Designing a nanobody against a Streptomyces threonine synthase

The target is a protein annotated as threonine synthase from an unclassified Streptomyces, and the sequence may cover just one domain.

Target sequence: MDREDRIAEREQYGSLGTEVVCRVCGFHGGTYWHEGKPTELRCTCCGAESGIDDLAIPGDWHSVEDIRALRGYWAVQGGLWRLPEARPRDWDILKQFGNLPAEWR

Starting nanobody: QVQLVESGGGLVQAGGSLRLACIASGRTSSPFATAWFRQAPGKEREFVAAIRWVNGRTYYGESVKGRFTISRDNAKNTVYLQMNRLKPEDTAVYFCAAETFIPGRLDREEDYDFWGQGTQVTVSS

Predicted complex (target, then binder):
């Protein structure tokens, strides 16, 4: 199953709400998902792109595993910002992880 | 800084095989993705294949799917491109590239931070 097929399948089974928190790093950087569809926004913090790096079905443990691996890899590399200009002055990576909804943790 | 060196290029008959290697040196951190691109004379650079280091997932351009395989050897800090059933149309300079942030799409050459100098692959009739 290629990437386009995976996106279509997940849109069928994914959330119908609006997501403003990056599923990977927890940053409130804009709208990442709207009405179950990715917006293609690339996170200014960790670099994850909506619809590509964050594909998962809520509640499906196997599909969320890829997101957790990316988060861990990014954190181990130092949690560096893709666009440092967007980093809040009082930024704290642990506070940011606290933004993650339970289904993406 | 990461430095990338390609090897394994050369002349091969149509239908033959070659194995390219991309060896990374320099900084200790692994990249998030390593990719191969190619450029034939007079043509724009074309995405060939990529691998994500975190989980080993692989991605291929349509023209090479089923014939080329990208793989990695973490211990040697090396990425390979196995090229089978080569065609004259595969003749090009092959470049490896690396990306150091979560990559998004893997087929956008402008997203890769580091590039090798390229290795020539020539496929004769």
């Amino acid at each position: 199953m290629d990437r386009e097929d995976r996106i279509a399948e997940r849109e069928q089974y994914g959330s119908l709400g609006t997501e403003v928190v990056c599923r990977v790093c927890g940053f409130h950087g804009g709208t990442y998902w709207h009405e179950g569809k990715p917006t293609e926004l690339r996170c200014t913090c960790c670099g994850a792109e909506s619809g590509i790096d964050d594909l998962a079905i809520p509640g499906d443990w196997h599909s969320v595993e890829d997101i957790r691996a990316l988060r861990g890899y990014w954190a181990v590399q130092g949690g560096l910002w893709r666009l440092p200009e967007a980093r809040p002055r009082d930024w704290d990576i642990l506070k940011q992880f606290g933004n993650l909804p339970a289904e993406w943790r | 800084q990461v430095q990338l060196v390609e090897s394994g290029g050369g002349l091969v008959q149509a239908g033959g095989s070659l194995r390219l290697a991309c060896i990374a040196s320099g900084r200790t951190s692994s990249p998030f993705a390593t990719a191969w691109f190619r450029q034939a004379p007079g043509k724009e650079r074309e995405f060939v294949a990529a691998i994500r280091w975190v989980n080993g997932r692989t991605y291929y351009g349509e023209s090479v799917k089923g014939r080329f395989t990208i793989s990695r050897d973490n211990a040697k800090n090396t990425v390979y491109l196995q090229m089978n059933r080569l065609k004259p149309e595969d003749t090009a300079v092959y470049f490896c590239a690396a990306e150091t942030f979560i990559p998004g799409r893997l087929d956008r050459e402008e997203d890769y931070d580091f590039w090798g100098q390229g290795t020539q692959v020539t496929v004769s009739s």

The site combines a helical face, including target Asp66, Leu70, Tyr73, Trp74 and Gln77, with loops carrying Arg42, Cys46 through Glu49, Ile52, Asp53 and Leu80 through Arg82. Numbering runs sequentially along each chain, with no antibody scheme. All structures and outcomes here are computational predictions about the interface, not measurements. Each candidate mutates the parent, the best nanobody so far, and is compared with it.

1. What do F32L in CDR1 and R108N in CDR3 do? Prediction: Computed binding goes down. In the parent, Phe32 rests against target Tyr73, Trp74 and Gln77, while Arg108 forms a salt bridge with target Glu49. The candidate has no reliable modelled pose, so losing the ring or the charge is only a possible explanation.

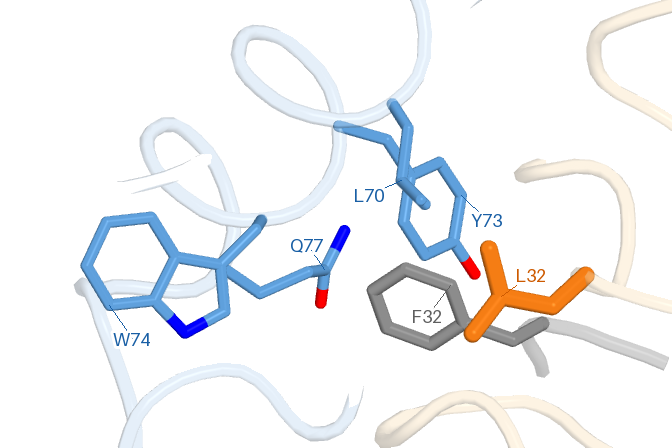
F32L near target Tyr73, Trp74 and Gln77, with the old side chain gray, the new one orange and target residues blue. Each close-up shows one of several predicted models, with close polar atoms joined by dashes; the discussion ignores those that don't recur across predictions.

2. How does R52P in CDR2 fare with G104S in CDR3? Prediction: The modelled interaction gets much weaker. Both original residues engage target Asp53, Arg52 by a salt bridge and Gly104 through its backbone. The new pose is uncertain, though either mutation could constrain its loop's shape.

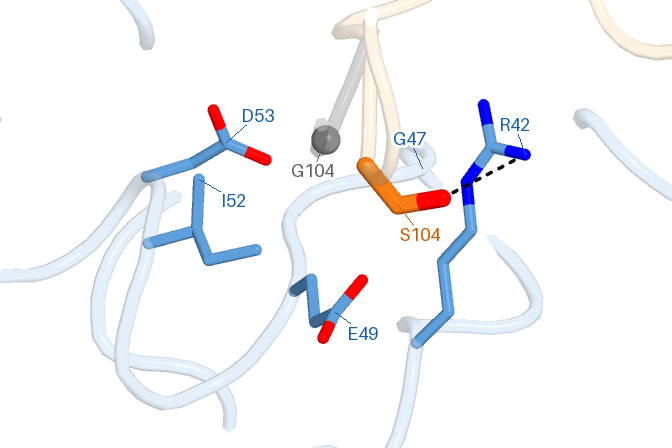
G104S near target Glu49, Ile52 and Asp53.

3. What happens with R52Q and N55L, both in CDR2? Prediction: Computed binding goes up sharply, and this candidate becomes the parent. Gln52 gives up the salt bridge to target Asp53, and CDR1 loses contact with target Gln77. However, where Asn55 only grazes target Asp66, Leu55 settles against both Asp66 and Leu70. Covering that greasy leucine may outweigh the losses, although the mutations' contributions cannot be separated.

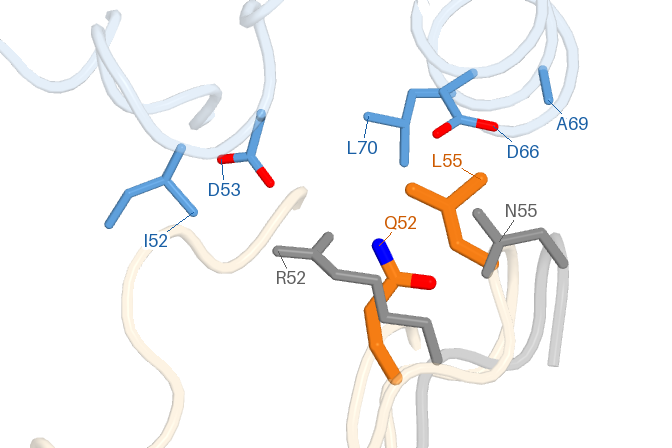
R52Q and N55L near target Asp53, Asp66 and Leu70.

4. What about S30H and P31A in CDR1, plus F101M in CDR3? Prediction: The trio is predicted to be advantageous, and it makes the new parent. Positions 30 and 31 keep their backbone hydrogen bonds to target Tyr73, and His30 adds contact with Gln77. Met101 retains phenylalanine's contacts with target Leu80, Trp81 and Arg82 and also reaches Cys46, perhaps through its flexibility. The gain comes despite binder Glu99 losing its salt bridge to target Arg42.

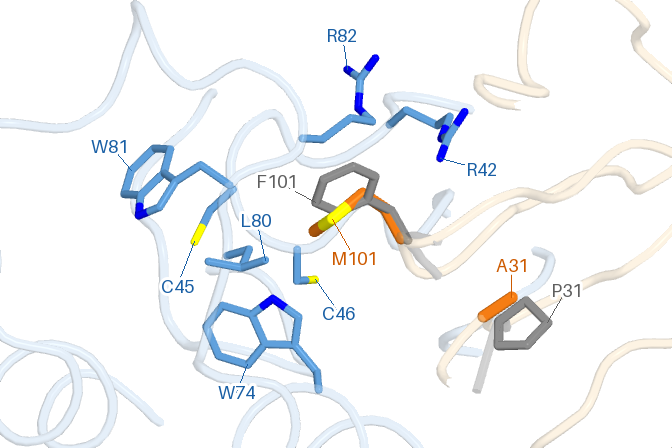
F101M and P31A, with target Cys46, Trp74, Leu80 and Trp81.

5. How do L55N, M101F and I102L compare? Prediction: This is a much poorer predicted binder. Asn55 lets go of target Asp66 and Leu70, and Phe101 misses Cys46. Leu102 preserves isoleucine's contacts and adds target Val24, so the two reversions seem the likelier causes.

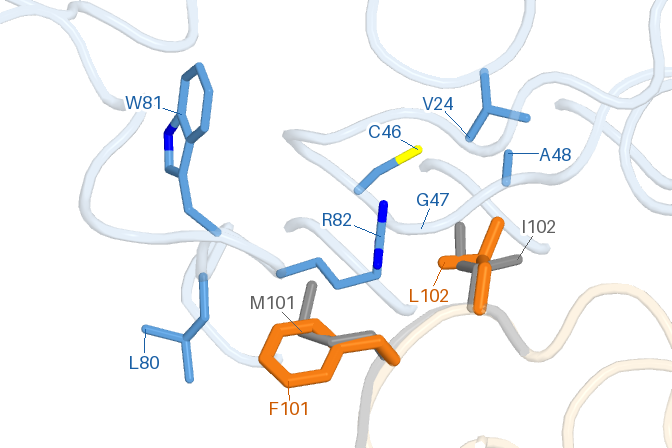
I102L and M101F near target Val24, Cys46 and Trp81.

6. What follows from L55I and P103R? Prediction: The modelled interaction gets far weaker. Ile55 keeps target Asp66 but loses Leu70, perhaps because it branches closer to the backbone. Pro103 has little contact, whereas Arg103 presses against the like-charged target Arg42, which may repel it. Binder Phe32 also trades target Trp74 for Leu70.

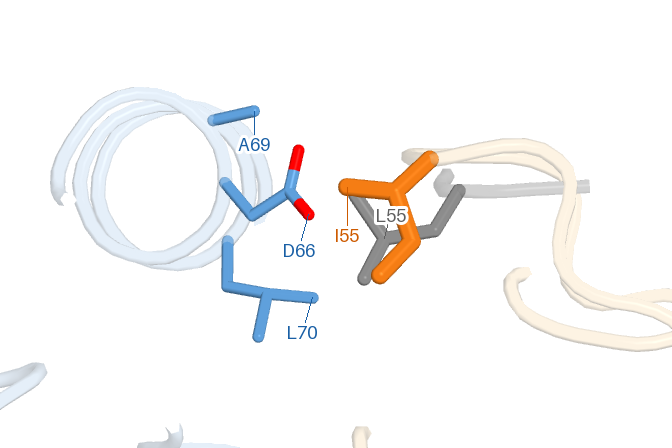
L55I near target Asp66, Ala69 and Leu70.

7. What is the effect of I102F and P103T in CDR3? Prediction: Computed binding goes down steeply. Phe102 reaches target Trp74 but loses isoleucine's contact with Asp53 and its backbone-to-backbone hydrogen bond with Cys46. Thr103, like proline, makes little contact. The ring may be too bulky to sit closely against the target loop.

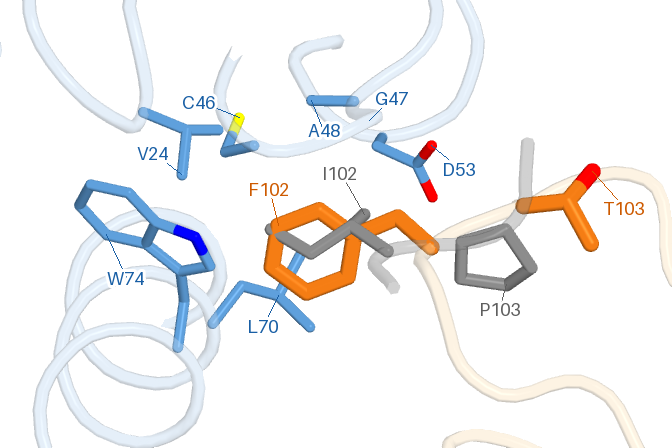
I102F and P103T near target Cys46, Asp53 and Trp74.

8. How does the set R57L, G104L and R108T perform? Prediction: It is predicted to be severely damaging. It removes the charges behind the salt bridges from Arg57 to target Asp66 and from Arg108 to target Glu49, and adds bulk at Gly104, beside target Asp53. Without a trustworthy pose, the cause stays open.

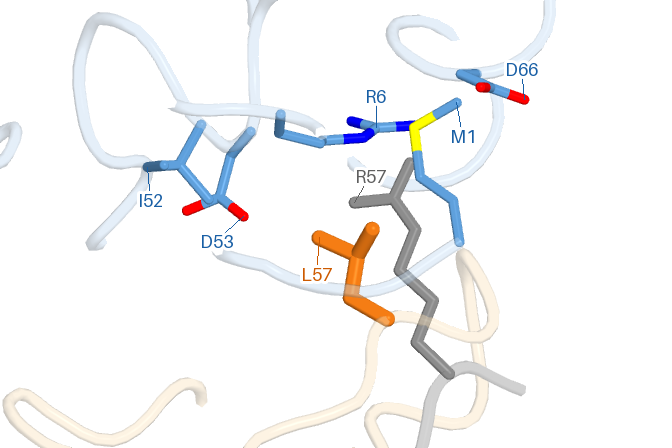
R57L near target Arg6, Ile52 and Asp66.

9. What do E99L and P103L do within CDR3? Prediction: The result is a far poorer predicted binder. Position 99 is peripheral before and after, but the pose shifts. Leu103 now hydrogen-bonds through its backbone to target Arg42 and Cys46 and lies against Gly47, Ala48 and Leu70, as Ile102 does in the parent. Meanwhile, CDR1 loses target Trp74 and Gln77. The added leucine may pull the loop out of register.

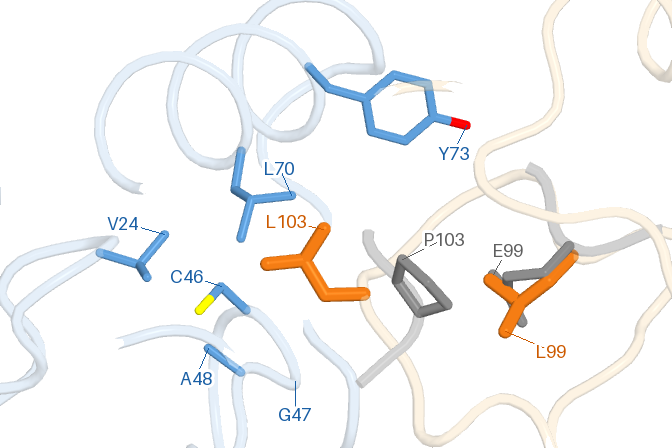
P103L and E99L near target Cys46, Leu70 and Tyr73, with the parent laid onto the candidate's pose.

10. What about pairing I102F with P103K? Prediction: The modelled interaction gets much weaker, and the pose is unresolved. A ring replaces Ile102, which nestles against target Cys46 through Ala48, and lysine brings positive charge to a position near target Arg42. Crowding and repulsion are both plausible.

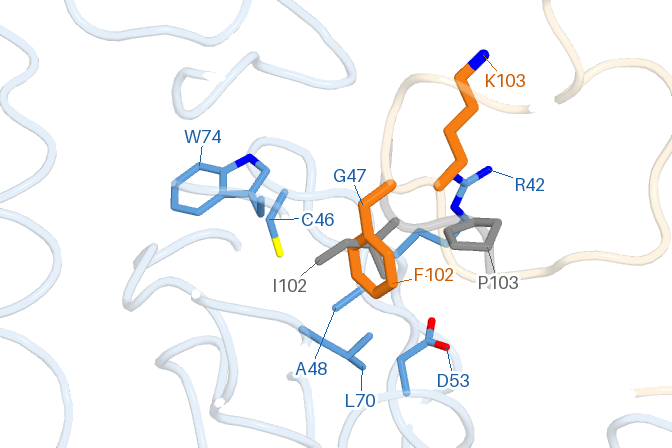
I102F and P103K near target Arg42, Cys46 and Asp53.

11. How do A31N, L55I and G104N fare? Prediction: Computed binding goes down a long way. In the parent, these positions contact target Tyr73, Leu70 and Asp53, respectively. The model cannot place the candidate with confidence, as with the earlier Gly104 replacements, hinting that a side chain fits poorly there.

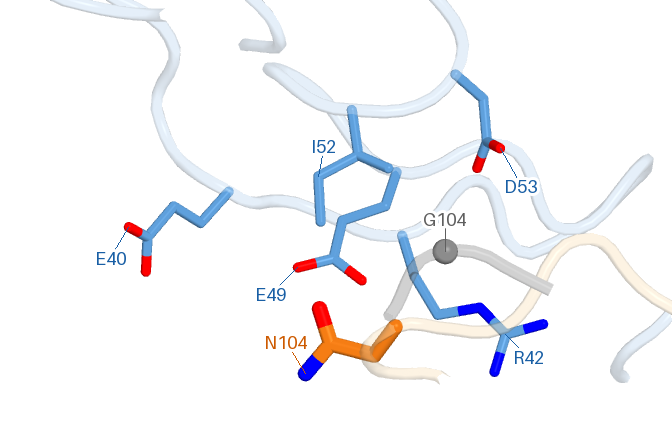
G104N near target Arg42, Glu49 and Asp53, with the candidate laid onto the parent's pose.

12. What comes of F32L, R57K and R108T? Prediction: The combination is predicted to be very damaging. Lys57 preserves the salt bridge to target Asp66, but Thr108 drops the one to Glu49. Leu32 keeps target Tyr73 and loses Trp74, while binder His30 and Ala31 lose their backbone bonds to Tyr73. The phenylalanine ring may help seat all of CDR1.

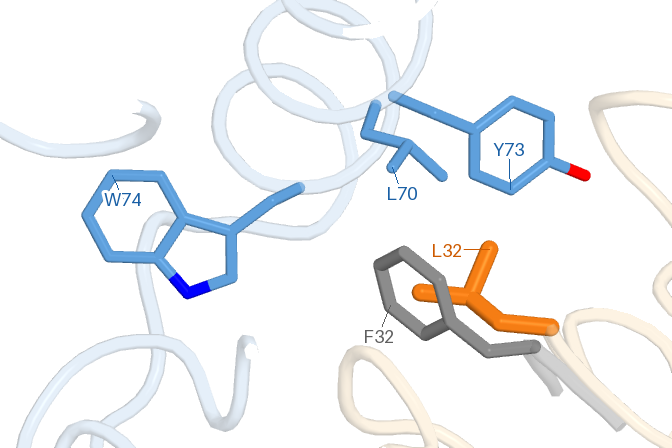
F32L near target Leu70, Tyr73 and Trp74.

13. What happens with R27Y in CDR1 and R57L in CDR2? Prediction: The modelled interaction gets weaker. Arg27 only skims target Gln77 and Leu80, and Tyr27 finds no lasting contact. Leu57 exchanges the salt bridge with target Asp66 for glancing contact with Arg3 and Arg6, probably the more important loss.

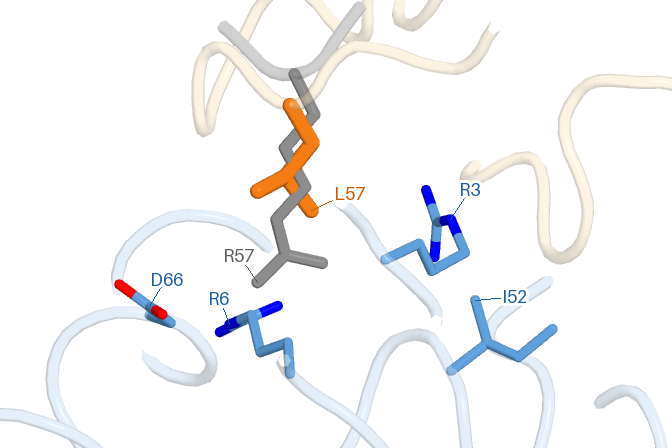
R57L near target Arg3, Arg6 and Asp66.

14. How does H30I perform alongside L55N and E99V? Prediction: This candidate is a poorer predicted binder. Ile30 keeps the backbone bond to target Tyr73 but loses Gln77, and Val99 gives up a faint contact with target Arg42. Asn55 merely brushes target Asp66 and Leu70, and binder Val54 loses Leu70 too. Looser CDR2 packing may outweigh the new backbone bonds that form elsewhere.

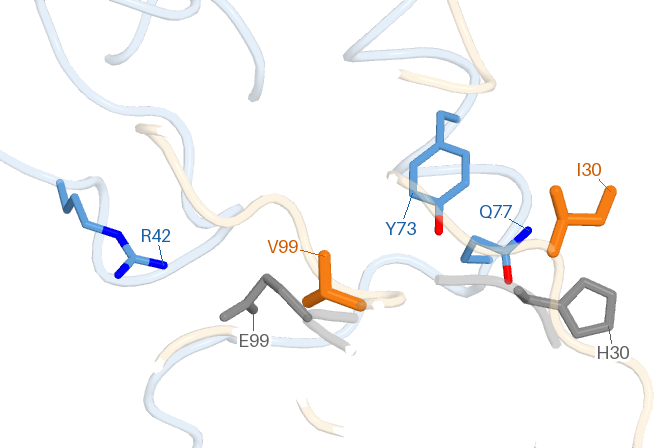
H30I and E99V, with target Arg42, Tyr73 and Gln77.

15. What do R27G and Q52R do together? Prediction: Computed binding goes down sharply. Arg52 restores the salt bridge to target Asp53, where Gln52 only grazes Leu70. Gly27 loses marginal contacts, and binder His30 loses its backbone bond to target Tyr73. These changes do not readily explain so large a drop, but a salt bridge is evidently no guarantee of a predicted gain.

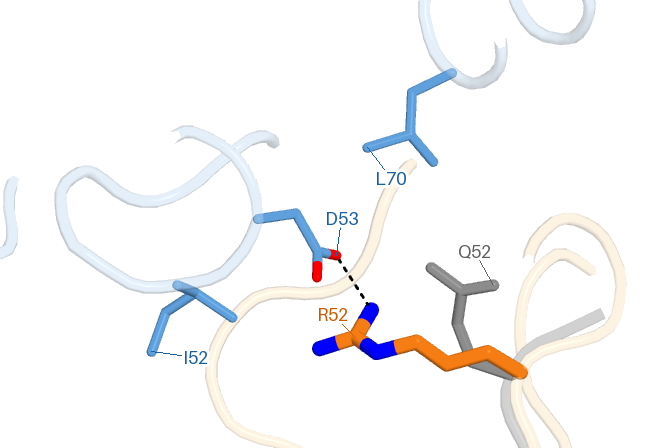
Q52R near target Ile52, Asp53 and Leu70.

16. What is the effect of R57T and R108A? Prediction: They are predicted to be damaging. Thr57 leans on target Arg3 instead of pairing with Asp66, and Ala108 no longer reaches target Glu49. Relieving the like-charge encounter between binder Arg108 and target Arg42 apparently does not repay the lost salt bridges.

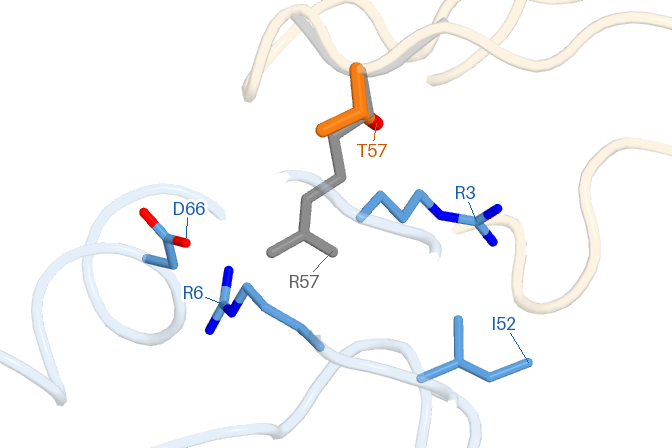
R57T near target Arg3, Arg6 and Asp66.

17. How does I102F fare with G104H? Prediction: The modelled interaction gets far weaker. The parent's backbone at these positions bonds to target Arg42, Cys46 and Asp53. The added rings may crowd this close approach, though no dependable pose is available to show it.

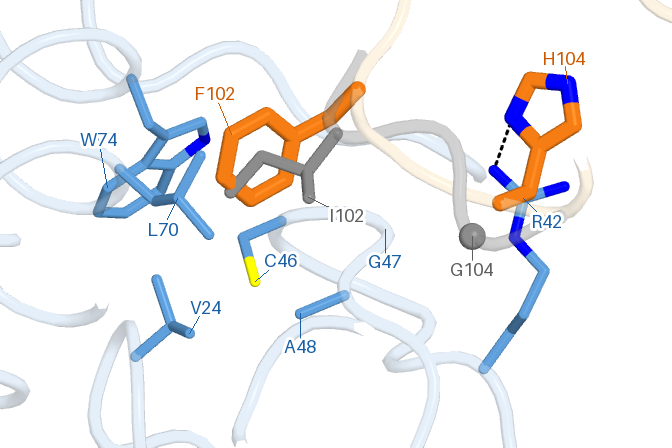
I102F and G104H near target Arg42, Cys46 and Trp74.

18. What follows from M101W, I102K and R105E in CDR3? Prediction: This is a much poorer predicted binder, with a shifted pose. Trp101 leaves methionine's patch at target Leu80 through Arg82 for Leu70, Tyr73 and Trp74. Lys102 loses isoleucine's packing and backbone bonds. Glu105 keeps its backbone bond to target Glu49 but places a like charge beside it. Both bulk and charge seem mismatched.

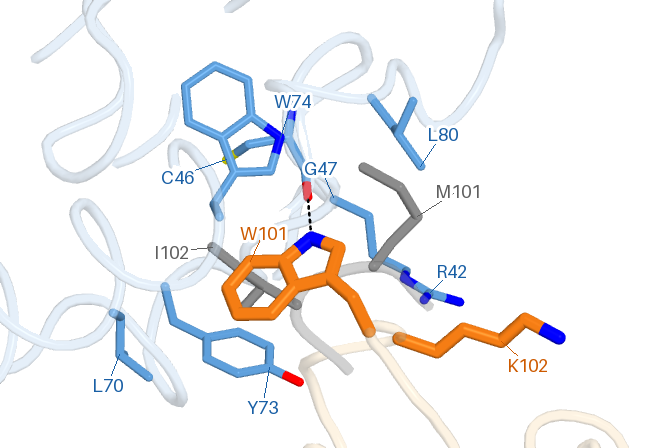
M101W and I102K near target Arg42, Cys46, Tyr73 and Trp74.

19. What about H30F, L55Y and R108V? Prediction: Computed binding goes down steeply. Phe30 keeps target Gln77 but loses the backbone bond to Tyr73. Tyr55 contacts target Asp66 but not Leu70, suggesting that extra size cannot replace leucine's shape. Val108 gives up the salt bridge to target Glu49.

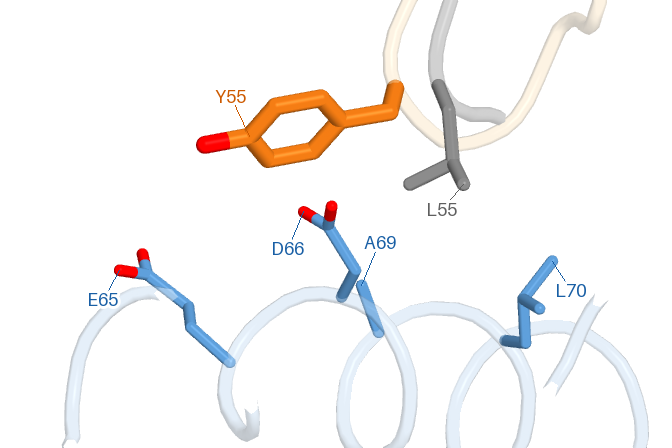
L55Y near target Asp66, Ala69 and Leu70.

The best design overall is candidate 4, carrying S30H, P31A, R52Q, N55L and F101M. It is a far better predicted binder than the start, with a confidently modelled interface.

Final nanobody: QVQLVESGGGLVQAGGSLRLACIASGRTSHAFATAWFRQAPGKEREFVAAIQWVLGRTYYGESVKGRFTISRDNAKNTVYLQMNRLKPEDTAVYFCAAETMIPGRLDREEDYDFWGQGTQVTVSS

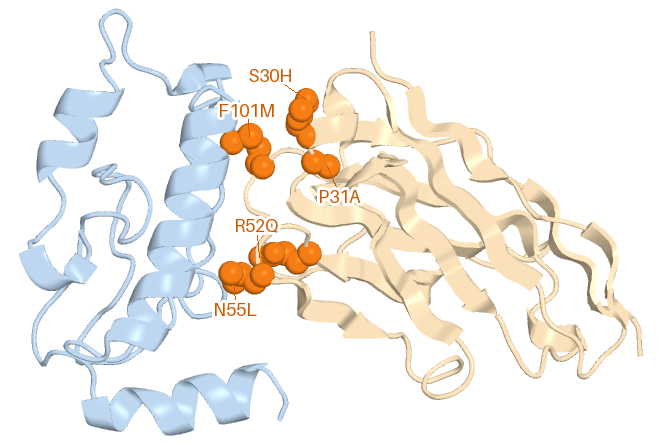
The final complex, with the target pale blue, the nanobody pale orange and side chains that differ from the start as orange spheres.

What does this target want from a binder? Every candidate combines mutations, so preferences at single positions are inferences. The predictions favor well-fitted nonpolar side chains: Phe32 against target Tyr73 and Trp74, Val54 and Leu55 over target Leu70, and Met101 between target Cys46 and Leu80 through Arg82. His30 adds contact with target Gln77, while the backbone at binder positions 30 and 31 bonds to Tyr73. In CDR3, they favor an aliphatic residue such as Ile102, followed by Pro103 and Gly104, an arrangement that brings the backbone to target Arg42, Cys46 and Asp53.

Around this core, the predictions favor positive charge at binder positions 57 and 108, facing target Asp66 and Glu49, with binder Asp111 paired to target Arg42 and neutral glutamine at binder position 52. They argue against rings or charge at binder position 102, replacing Pro103 or Gly104, negative charge at 105, and any residue at 55 that loses its hold on target Leu70.